The target is a pentatricopeptide repeat-containing protein from Rotaria, possibly a single domain of it, and the binder is an antibody Fv with a heavy chain (HC) and a light chain (LC). Every structure and outcome here is computed, not measured.

Target: MPDSFCHDNQIQTALIDMWGKIGYMDKAKEIFEKNLQPDQTMHNSMIHGYGLNGKSVEAIQHYHRLPKDFIDEITNISVLNARSHSGLIDEACSIFQSIRNKTETIYSAMIDCFSRGSFFEEAQKLIDECELSHPPSVSMYS

Starting design: VH: EVKLEESGGGLVQPGGSMKLSCVASGFTSSYYAINWVRQSPEKGLEWVAEIVIYFEEYVTYYAESVKGRFTISSDKSKRSVYLQMNNLRAEDTGIYFCSLYIDNVDYWGQGTLVTVSS VL: QAVVTQESALTTSPGETVTLTCRSSTGSVKYGYQVNWVQEKPDHLFTGLIGGTSYRIPGVPARFSGSLIGDKAALTITGAQTDDEAIYFCALLRGDSIVFGGGTKLTVL

The predicted pose of the binder on its target:
Amino acid sequence: MPDSFCHDNQIQTALIDMWGKIGYMDKAKEIFEKNLQPDQTMHNSMIHGYGLNGKSVEAIQHYHRLPKDFIDEITNISVLNARSHSGLIDEACSIFQSIRNKTETIYSAMIDCFSRGSFFEEAQKLIDECELSHPPSVSMYS
Amino acid sequence: EVKLEESGGGLVQPGGSMKLSCVASGFTSSYYAINWVRQSPEKGLEWVAEIVIYFEEYVTYYAESVKGRFTISSDKSKRSVYLQMNNLRAEDTGIYFCSLYIDNVDYWGQGTLVTVSS
Amino acid sequence: QAVVTQESALTTSPGETVTLTCRSSTGSVKYGYQVNWVQEKPDHLFTGLIGGTSYRIPGVPARFSGSLIGDKAALTITGAQTDDEAIYFCALLRGDSIVFGGGTKLTVL
């Protein structure tokens, strides 16, 4: 890429997303580290890319180093999806409990986390809770 | 009570090697980071290396000035983090501190002096 | 890479409010990186004061607070005391690196 494109946050975020999706996180990280003023979207793309590549330590570290003002629904979904070990359940629960506006997608991410860890009673409890908050048109049953 | 104790500093010649140790105890967490930070009159406080530990996994990071020469590692059974320093230079002289960062709390040790001089 | 800038020295009096600032050469500190504050007292005694930009570490006196002011991080001492005379460092926690400022020598007359 020409150097003039390296300073455009929208272009740099698209490149980070591309490199993350095809598994080249070192290249995504290189682009991120050259940015002078990384915005919320760029941070979310890094966390998402780490999660896609099984780099749960890097994802969680990035999440915990964000100011609270930078954490949104996309951030929380990305870190909940970045799971590699049973210990991630405890961190995911803490993050899930801290989210004020729990969307259908956030519920789906946490339900999947519980189900993959064989916490089926907890998963069912969240399904029931989600149905009370988000009537049955939600995609989590798909 | 969190306790950090550094050791292993001393006098070494340029090009030499040295291994620092940090014993970290008094906390329970599956997620934490330990950093080496050095202080010198010329550069003030300078971050050197970090090990981020999450359960049985870890990642390491290094300052550009030490990449390829320094290695941070851990021995969980001894509650210890190490800094292996190779090909030492005069500019590596300073007081080396380990610090523990956990749940937005930054704990510091007392430091160990490293002097690189002929 | 990033350079973190602090006032080199500040002077205050007991009971006064003083604010130390921390600025990054690579832009505003509000763009998603945490700032920690550490106090150094004689014989290289480092004590963490503020983590996560504004979290007062347990045991730190309530007169210390961390915040963002514009594009800078700030450490405010409300009602400074003579034993607050020290060197104060900020640290910018970037993704895979940490950058320290040069430190501010606070004198309390």

Numbering runs sequentially along each chain. Residues marked HC or LC are the binder's, and the rest are the target's.

At the start, the heavy chain lies along the target helix bearing V57, I60 and Q61, while light-chain CDR-L1 covers the loop around P38. The chains meet at target R65, which forms a salt bridge with HC E50 and touches CDR-L3. Each variant is built on the current lead, the best design so far, and compared with it.

## Variant 1: CDR-H2 and CDR-L3

Do HC V52W, HC E57G, HC V59F and LC D96Y impair binding?

Result: Yes, predicted binding is impaired, and no reliable pose emerges. Both heavy-chain valines rest against target V57 in the lead, where aromatic rings may not fit. The variant also gives up a hydrogen bond to H85 and a salt bridge to K29.

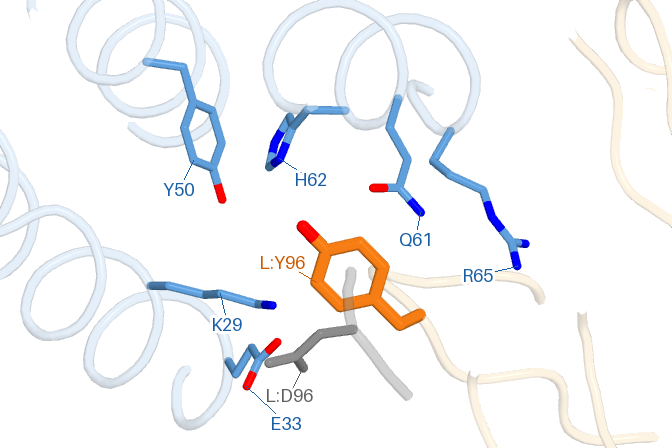
LC D96Y near target K29 and E33, with the old side chain gray, the new one orange and target residues blue. Here and below, any dashes link polar atoms that lie close in one sampled model; a bond that most other predictions lack is treated as absent in the text.

## Variant 2: Arginine, leucine and prolines

Would you expect HC Y54R, LC G27P, LC K30L and LC I98P to loosen the binder's hold?

Result: Yes, the predicted hold loosens, leaving placement uncertain. HC Y54 normally covers hydrophobic V57, I60 and L88. The light-chain positions only graze the target, but prolines could distort their loops.

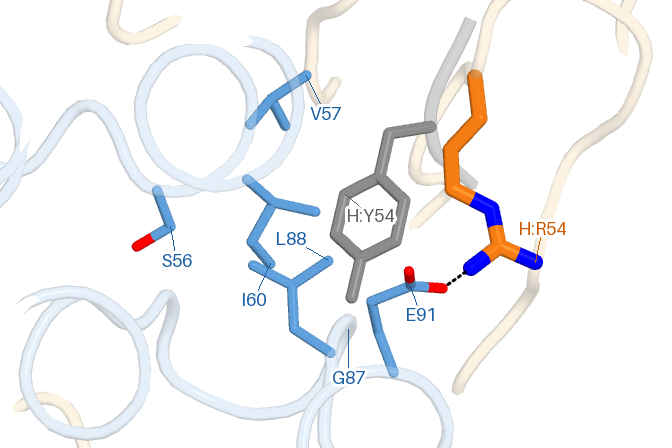
HC Y54R beside target V57, I60 and L88.

## Variant 3: Size and polarity

Do HC V52E, LC G27F, LC Y31W and LC L93S improve binding, or are they a liability?

Result: They are a predicted liability, with no dependable pose. Glutamate may put a charge against V57, serine offers R65 less packing than leucine, and tryptophan may crowd the tyrosine's place by Q37, P38 and F70.

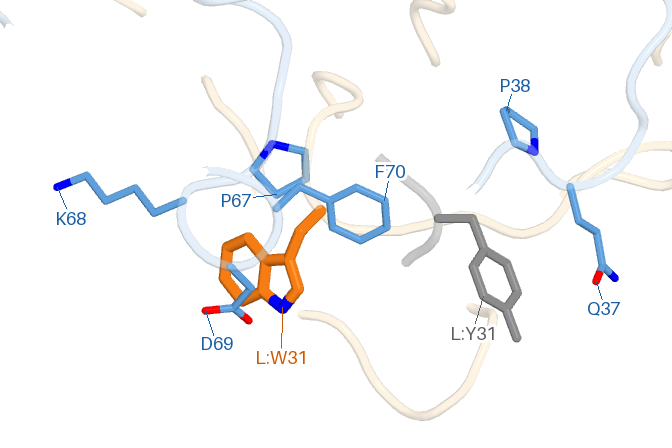
LC Y31W, laid onto the earlier pose, near target Q37, P38 and F70.

## Variant 4: The first CDRs

If you tried HC Y31R, LC Y31F, LC G32Y and LC Y33K, what would you anticipate?

Result: A predicted decline, without a settled pose. The lead uses HC Y31 to cover I60, Q61 and H64, and LC Y33 to cover F32, P38 and H43. Flexible, charged chains may be poor stand-ins for those rings.

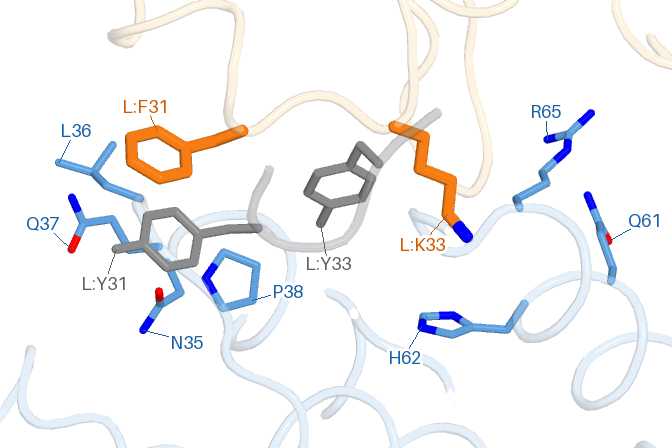
LC Y33K and LC Y31F with target L36, Q37 and P38.

## Variant 5: Trimming and a charge swap

Do LC T26S, LC L93A, LC D96R and LC I98V impair binding?

Result: Yes, modelled binding suffers, and the complex cannot be placed reliably. Trimming side chains probably thins the packing on L36 and R65, while arginine replaces the acidic partner of K29 with a like charge.

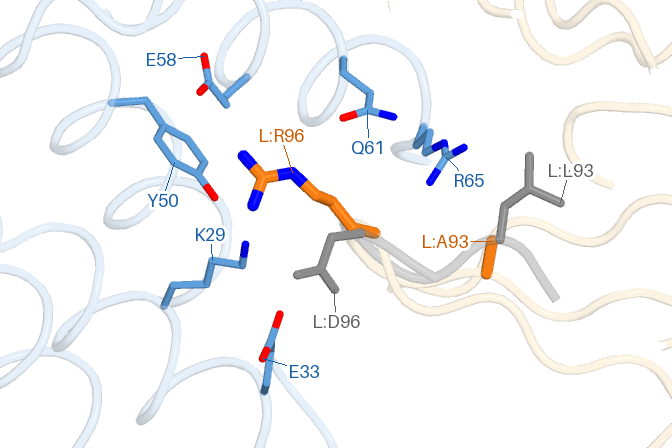
LC D96R and LC L93A, laid onto the earlier pose, near target K29, E33 and R65.

## Variant 6: LC position 32

Would you expect LC G32K to loosen the hold?

Result: No, the predicted hold tightens greatly, and this becomes the current lead. Glycine only brushes the target. Lysine packs against F32, E33 and P38 and hydrogen-bonds to the backbone of E33 and N35. Its amine plausibly suits the carbonyls exposed where a helix gives way to a loop.

Elsewhere, HC Y31 takes over a hydrogen bond to Q61 from HC Y61, and LC G95 loses its backbone bond to R65.

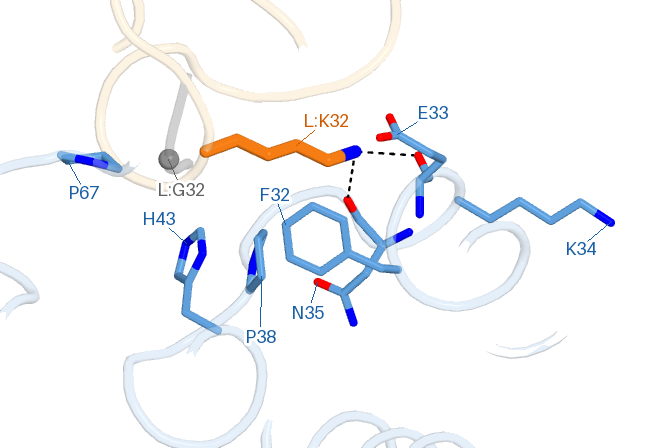
LC G32K near target F32, E33, N35 and P38, with the old binder laid onto the new pose.

## Variant 7: HC position 57

Does HC E57D improve binding, or is it a liability?

Result: Neither; it is predicted to be about neutral, so the lead stands. Glutamate leans on H85, whereas the shorter aspartate only skims S56, V57 and L88. The H85 contact apparently contributes little.

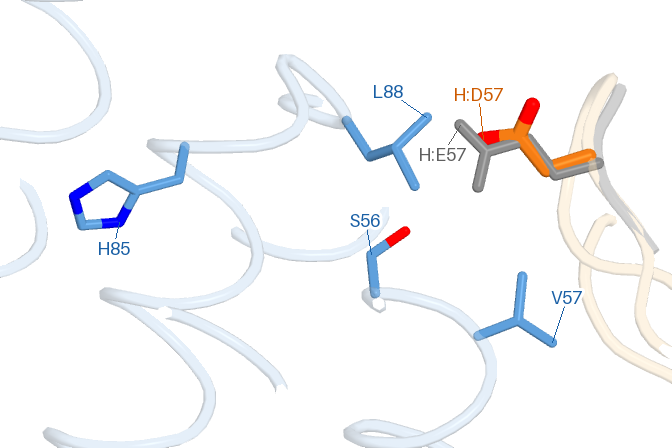
HC E57D among target S56, V57, H85 and L88.

## Variant 8: CDR-L1 and CDR-L3

What would you anticipate from LC K30Y, LC Y31I, LC K32Y and LC D96Q?

Result: A steep predicted decline, with no trustworthy pose. Tyrosine lacks the amine that LC K32 offers the target backbone. The ring against Q37 and F70 and the salt bridge to K29 go too, so the blame cannot be apportioned.

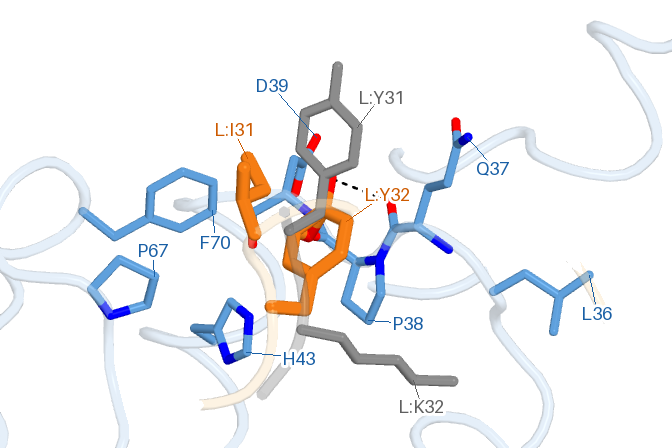
LC K32Y and LC Y31I near target Q37, P38 and F70.

## Variant 9: Smaller residues and a histidine

Do HC F55G, HC Y101N, HC V105A and LC K32H impair binding?

Result: Yes, computed binding is impaired. Histidine bonds to the backbone of L36 and Q37 instead of E33 and N35, perhaps a poorer anchor. HC F55G also removes packing against G87 and D90, while the two CDR-H3 positions have little or no contact to lose.

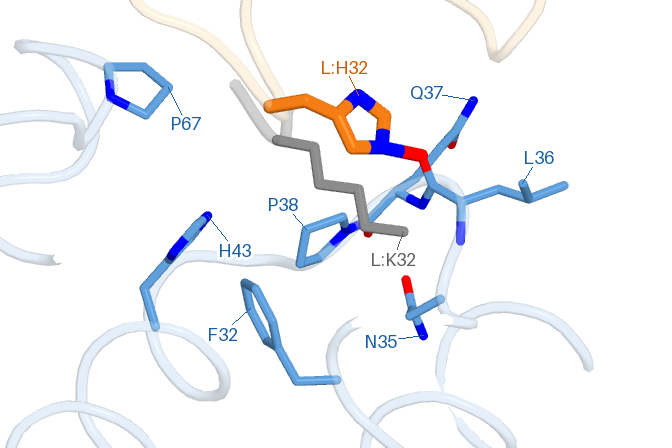
LC K32H beside target L36, Q37 and P38.

## Variant 10: Three amides and a leucine

Would you expect HC S30N, HC V52Q, HC E57N and LC G27L to loosen the hold?

Result: Yes, the predicted hold loosens sharply, and the pose is unresolved. HC S30 and LC G27 make no lasting contact in the lead. One suspect is the loss of compact valine against V57 and Q61, though leucine could also strain a loop built around glycine.

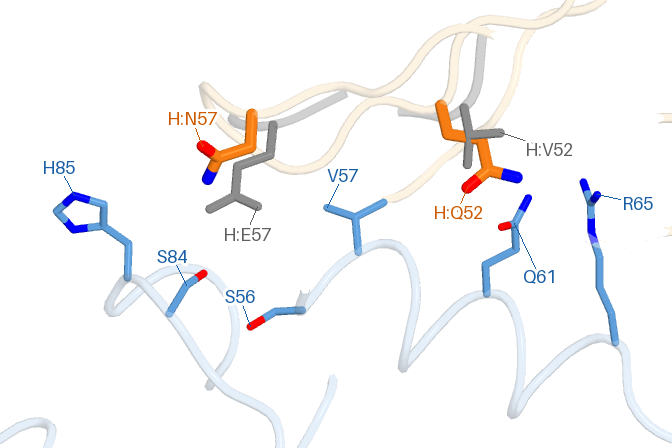
HC V52Q and HC E57N near target V57, Q61 and H85.

## Variant 11: Moving charges

Do HC E50H, LC Y31W, LC R94S and LC S97R improve binding, or are they a liability?

Result: They are a major predicted liability, and no convincing pose forms. Target R65 loses its salt bridge to HC E50 and may gain an arginine neighbor at LC 97. The bridge from LC R94 to E33 also goes, and LC 31 grows bulkier.

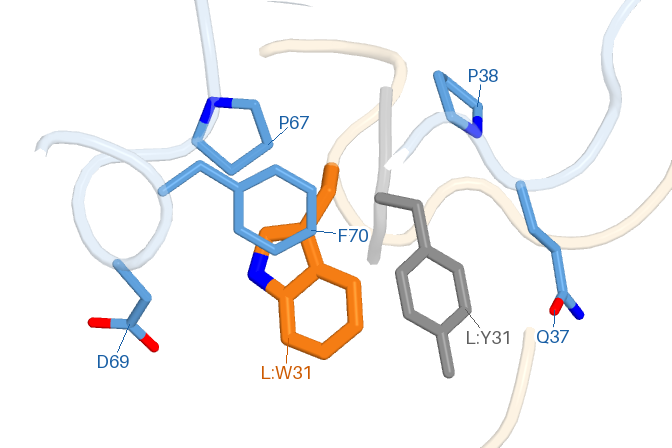
LC Y31W, laid onto the earlier pose, beside target Q37, P38 and F70.

## Variant 12: Aspartates, serine and valine

What would you anticipate from HC Y54D, HC Y58S, HC N104D and LC G95V?

Result: A predicted improvement, and all four enter the current lead. HC D54 gives up much of tyrosine's packing but forms a salt bridge with R83. HC D104 pairs with K68, bringing an idle position into contact. LC V95 packs against H62 and bonds to Q61 through its backbone, while HC 58 still only brushes V57.

Matching acids to the target's basic residues probably helps, but no substitution is tested alone.

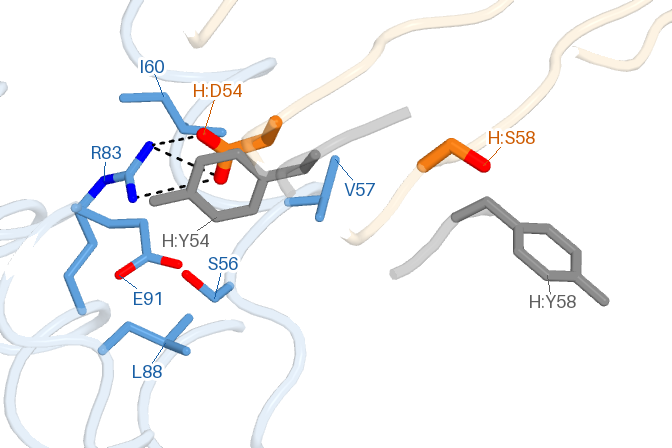
HC Y54D and HC Y58S near target V57, I60 and R83.

## Variant 13: HC position 57 revisited

Does HC E57D impair binding in this setting?

Result: No; predicted binding is left essentially intact, and the lead is kept. Both acids rest against V57, so length seems to matter little. HC D54 sits near like-charged E91 in this variant, at no evident net cost.

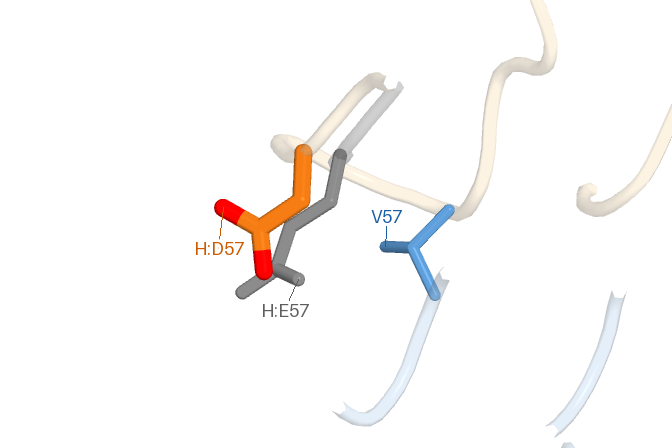
HC E57D next to target V57.

## Variant 14: Both chains

Would you expect HC E50K, LC K32G, LC V95P and LC D96Q to loosen the hold?

Result: Yes, the modelled hold loosens drastically, with no credible pose. The variant undoes the favorable LC G32K and removes the acids paired with R65 and K29. Lysine at HC 50 probably repels R65, and proline cannot donate a backbone hydrogen bond.

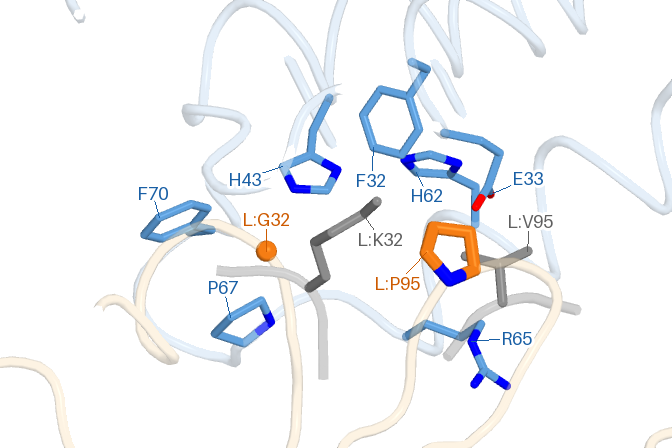
LC K32G and LC V95P with target F32, E33, H62 and R65.

## Variant 15: Three heavy-chain loops

Do HC S30W, HC D54G, HC S58A and HC Y101R improve binding, or are they a liability?

Result: They are a severe predicted liability. Glycine loses both V57 and the salt bridge to R83, while HC R101 brings positive charge close to R65, a likely clash. The tryptophan and alanine find no stable contact, and packing on E58, K68 and E91 fades elsewhere.

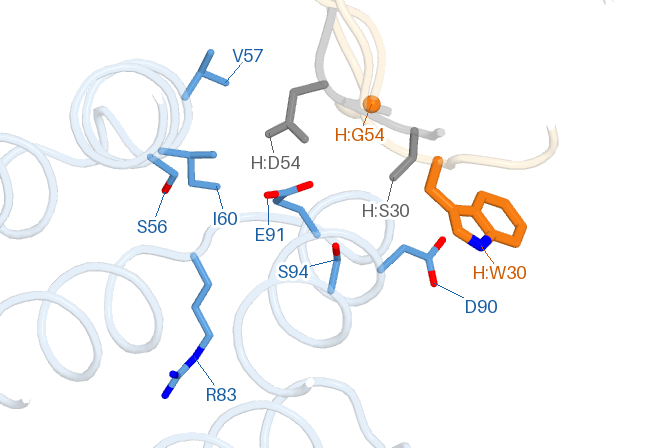
HC S30W and HC D54G near target V57, R83 and E91.

## Variant 16: Four CDRs

What would you anticipate from HC Y101L, LC K30R, LC Y55N and LC R94G?

Result: A predicted improvement, and all four are carried forward. LC G94 keeps the backbone bond to R65 but loses arginine's salt bridge to E33. The other three only graze the target. LC Y31 gains packing on F70 while HC F55 loses it on E91, so the contacts do not clearly explain the gain.

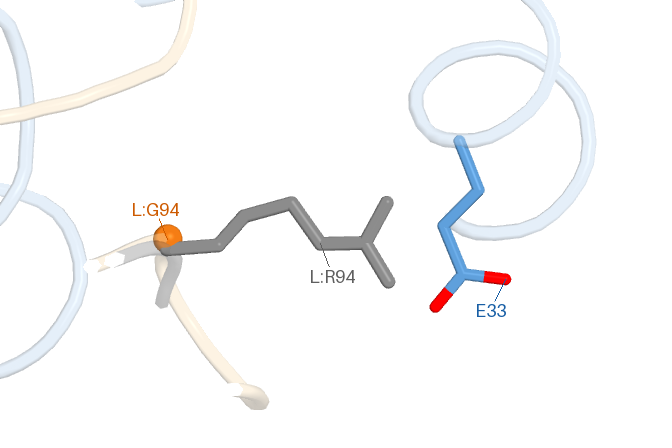
LC R94G beside target E33.

## What this target wants

Variant 16 is the best design overall, predicted to bind far better than the start, with a confidently modelled interface. It carries HC Y54D, Y58S, Y101L and N104D, plus LC K30R, G32K, Y55N, R94G and G95V.

Final design: VH: EVKLEESGGGLVQPGGSMKLSCVASGFTSSYYAINWVRQSPEKGLEWVAEIVIDFEESVTYYAESVKGRFTISSDKSKRSVYLQMNNLRAEDTGIYFCSLLIDDVDYWGQGTLVTVSS VL: QAVVTQESALTTSPGETVTLTCRSSTGSVRYKYQVNWVQEKPDHLFTGLIGGTSNRIPGVPARFSGSLIGDKAALTITGAQTDDEAIYFCALLGVDSIVFGGGTKLTVL

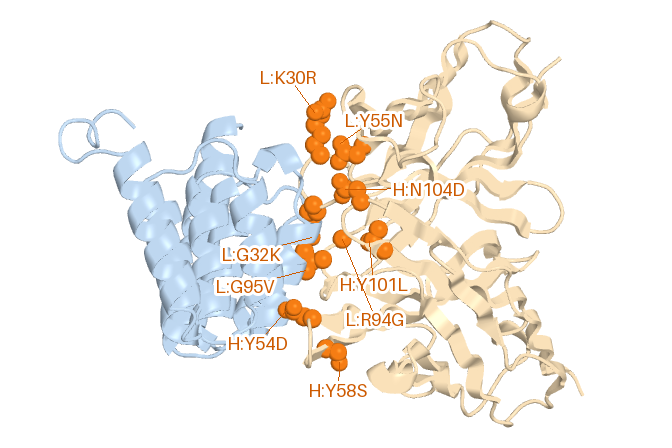
The whole final complex, with the target pale blue, the binder pale orange and side chains that differ from the start as orange spheres.

The predictions most clearly favor lysine at LC 32, reaching the target backbone at E33 and N35. That is the only gain traced to a single substitution.

Evidence from combined changes favors acids facing the target's basic residues: HC E50 for R65, HC D54 for R83, HC D104 for K68 and LC D96 for K29. The best models also keep tyrosine at HC 31 against I60 and H64 and at LC 31 against P38 and F70. Valines at HC 52, HC 59 and LC 95 line the helix from V57 to H62.

Target R65 is the hub, packed by LC Q34 and LC L93 and bonded by the backbone of LC 94, where arginine is dispensable. HC 57 accepts either acid. The predictions argue against adding positive charge near R65 or K29, putting bulky or polar residues at HC 52, and introducing prolines into the light-chain loops, although each was tried only alongside other substitutions.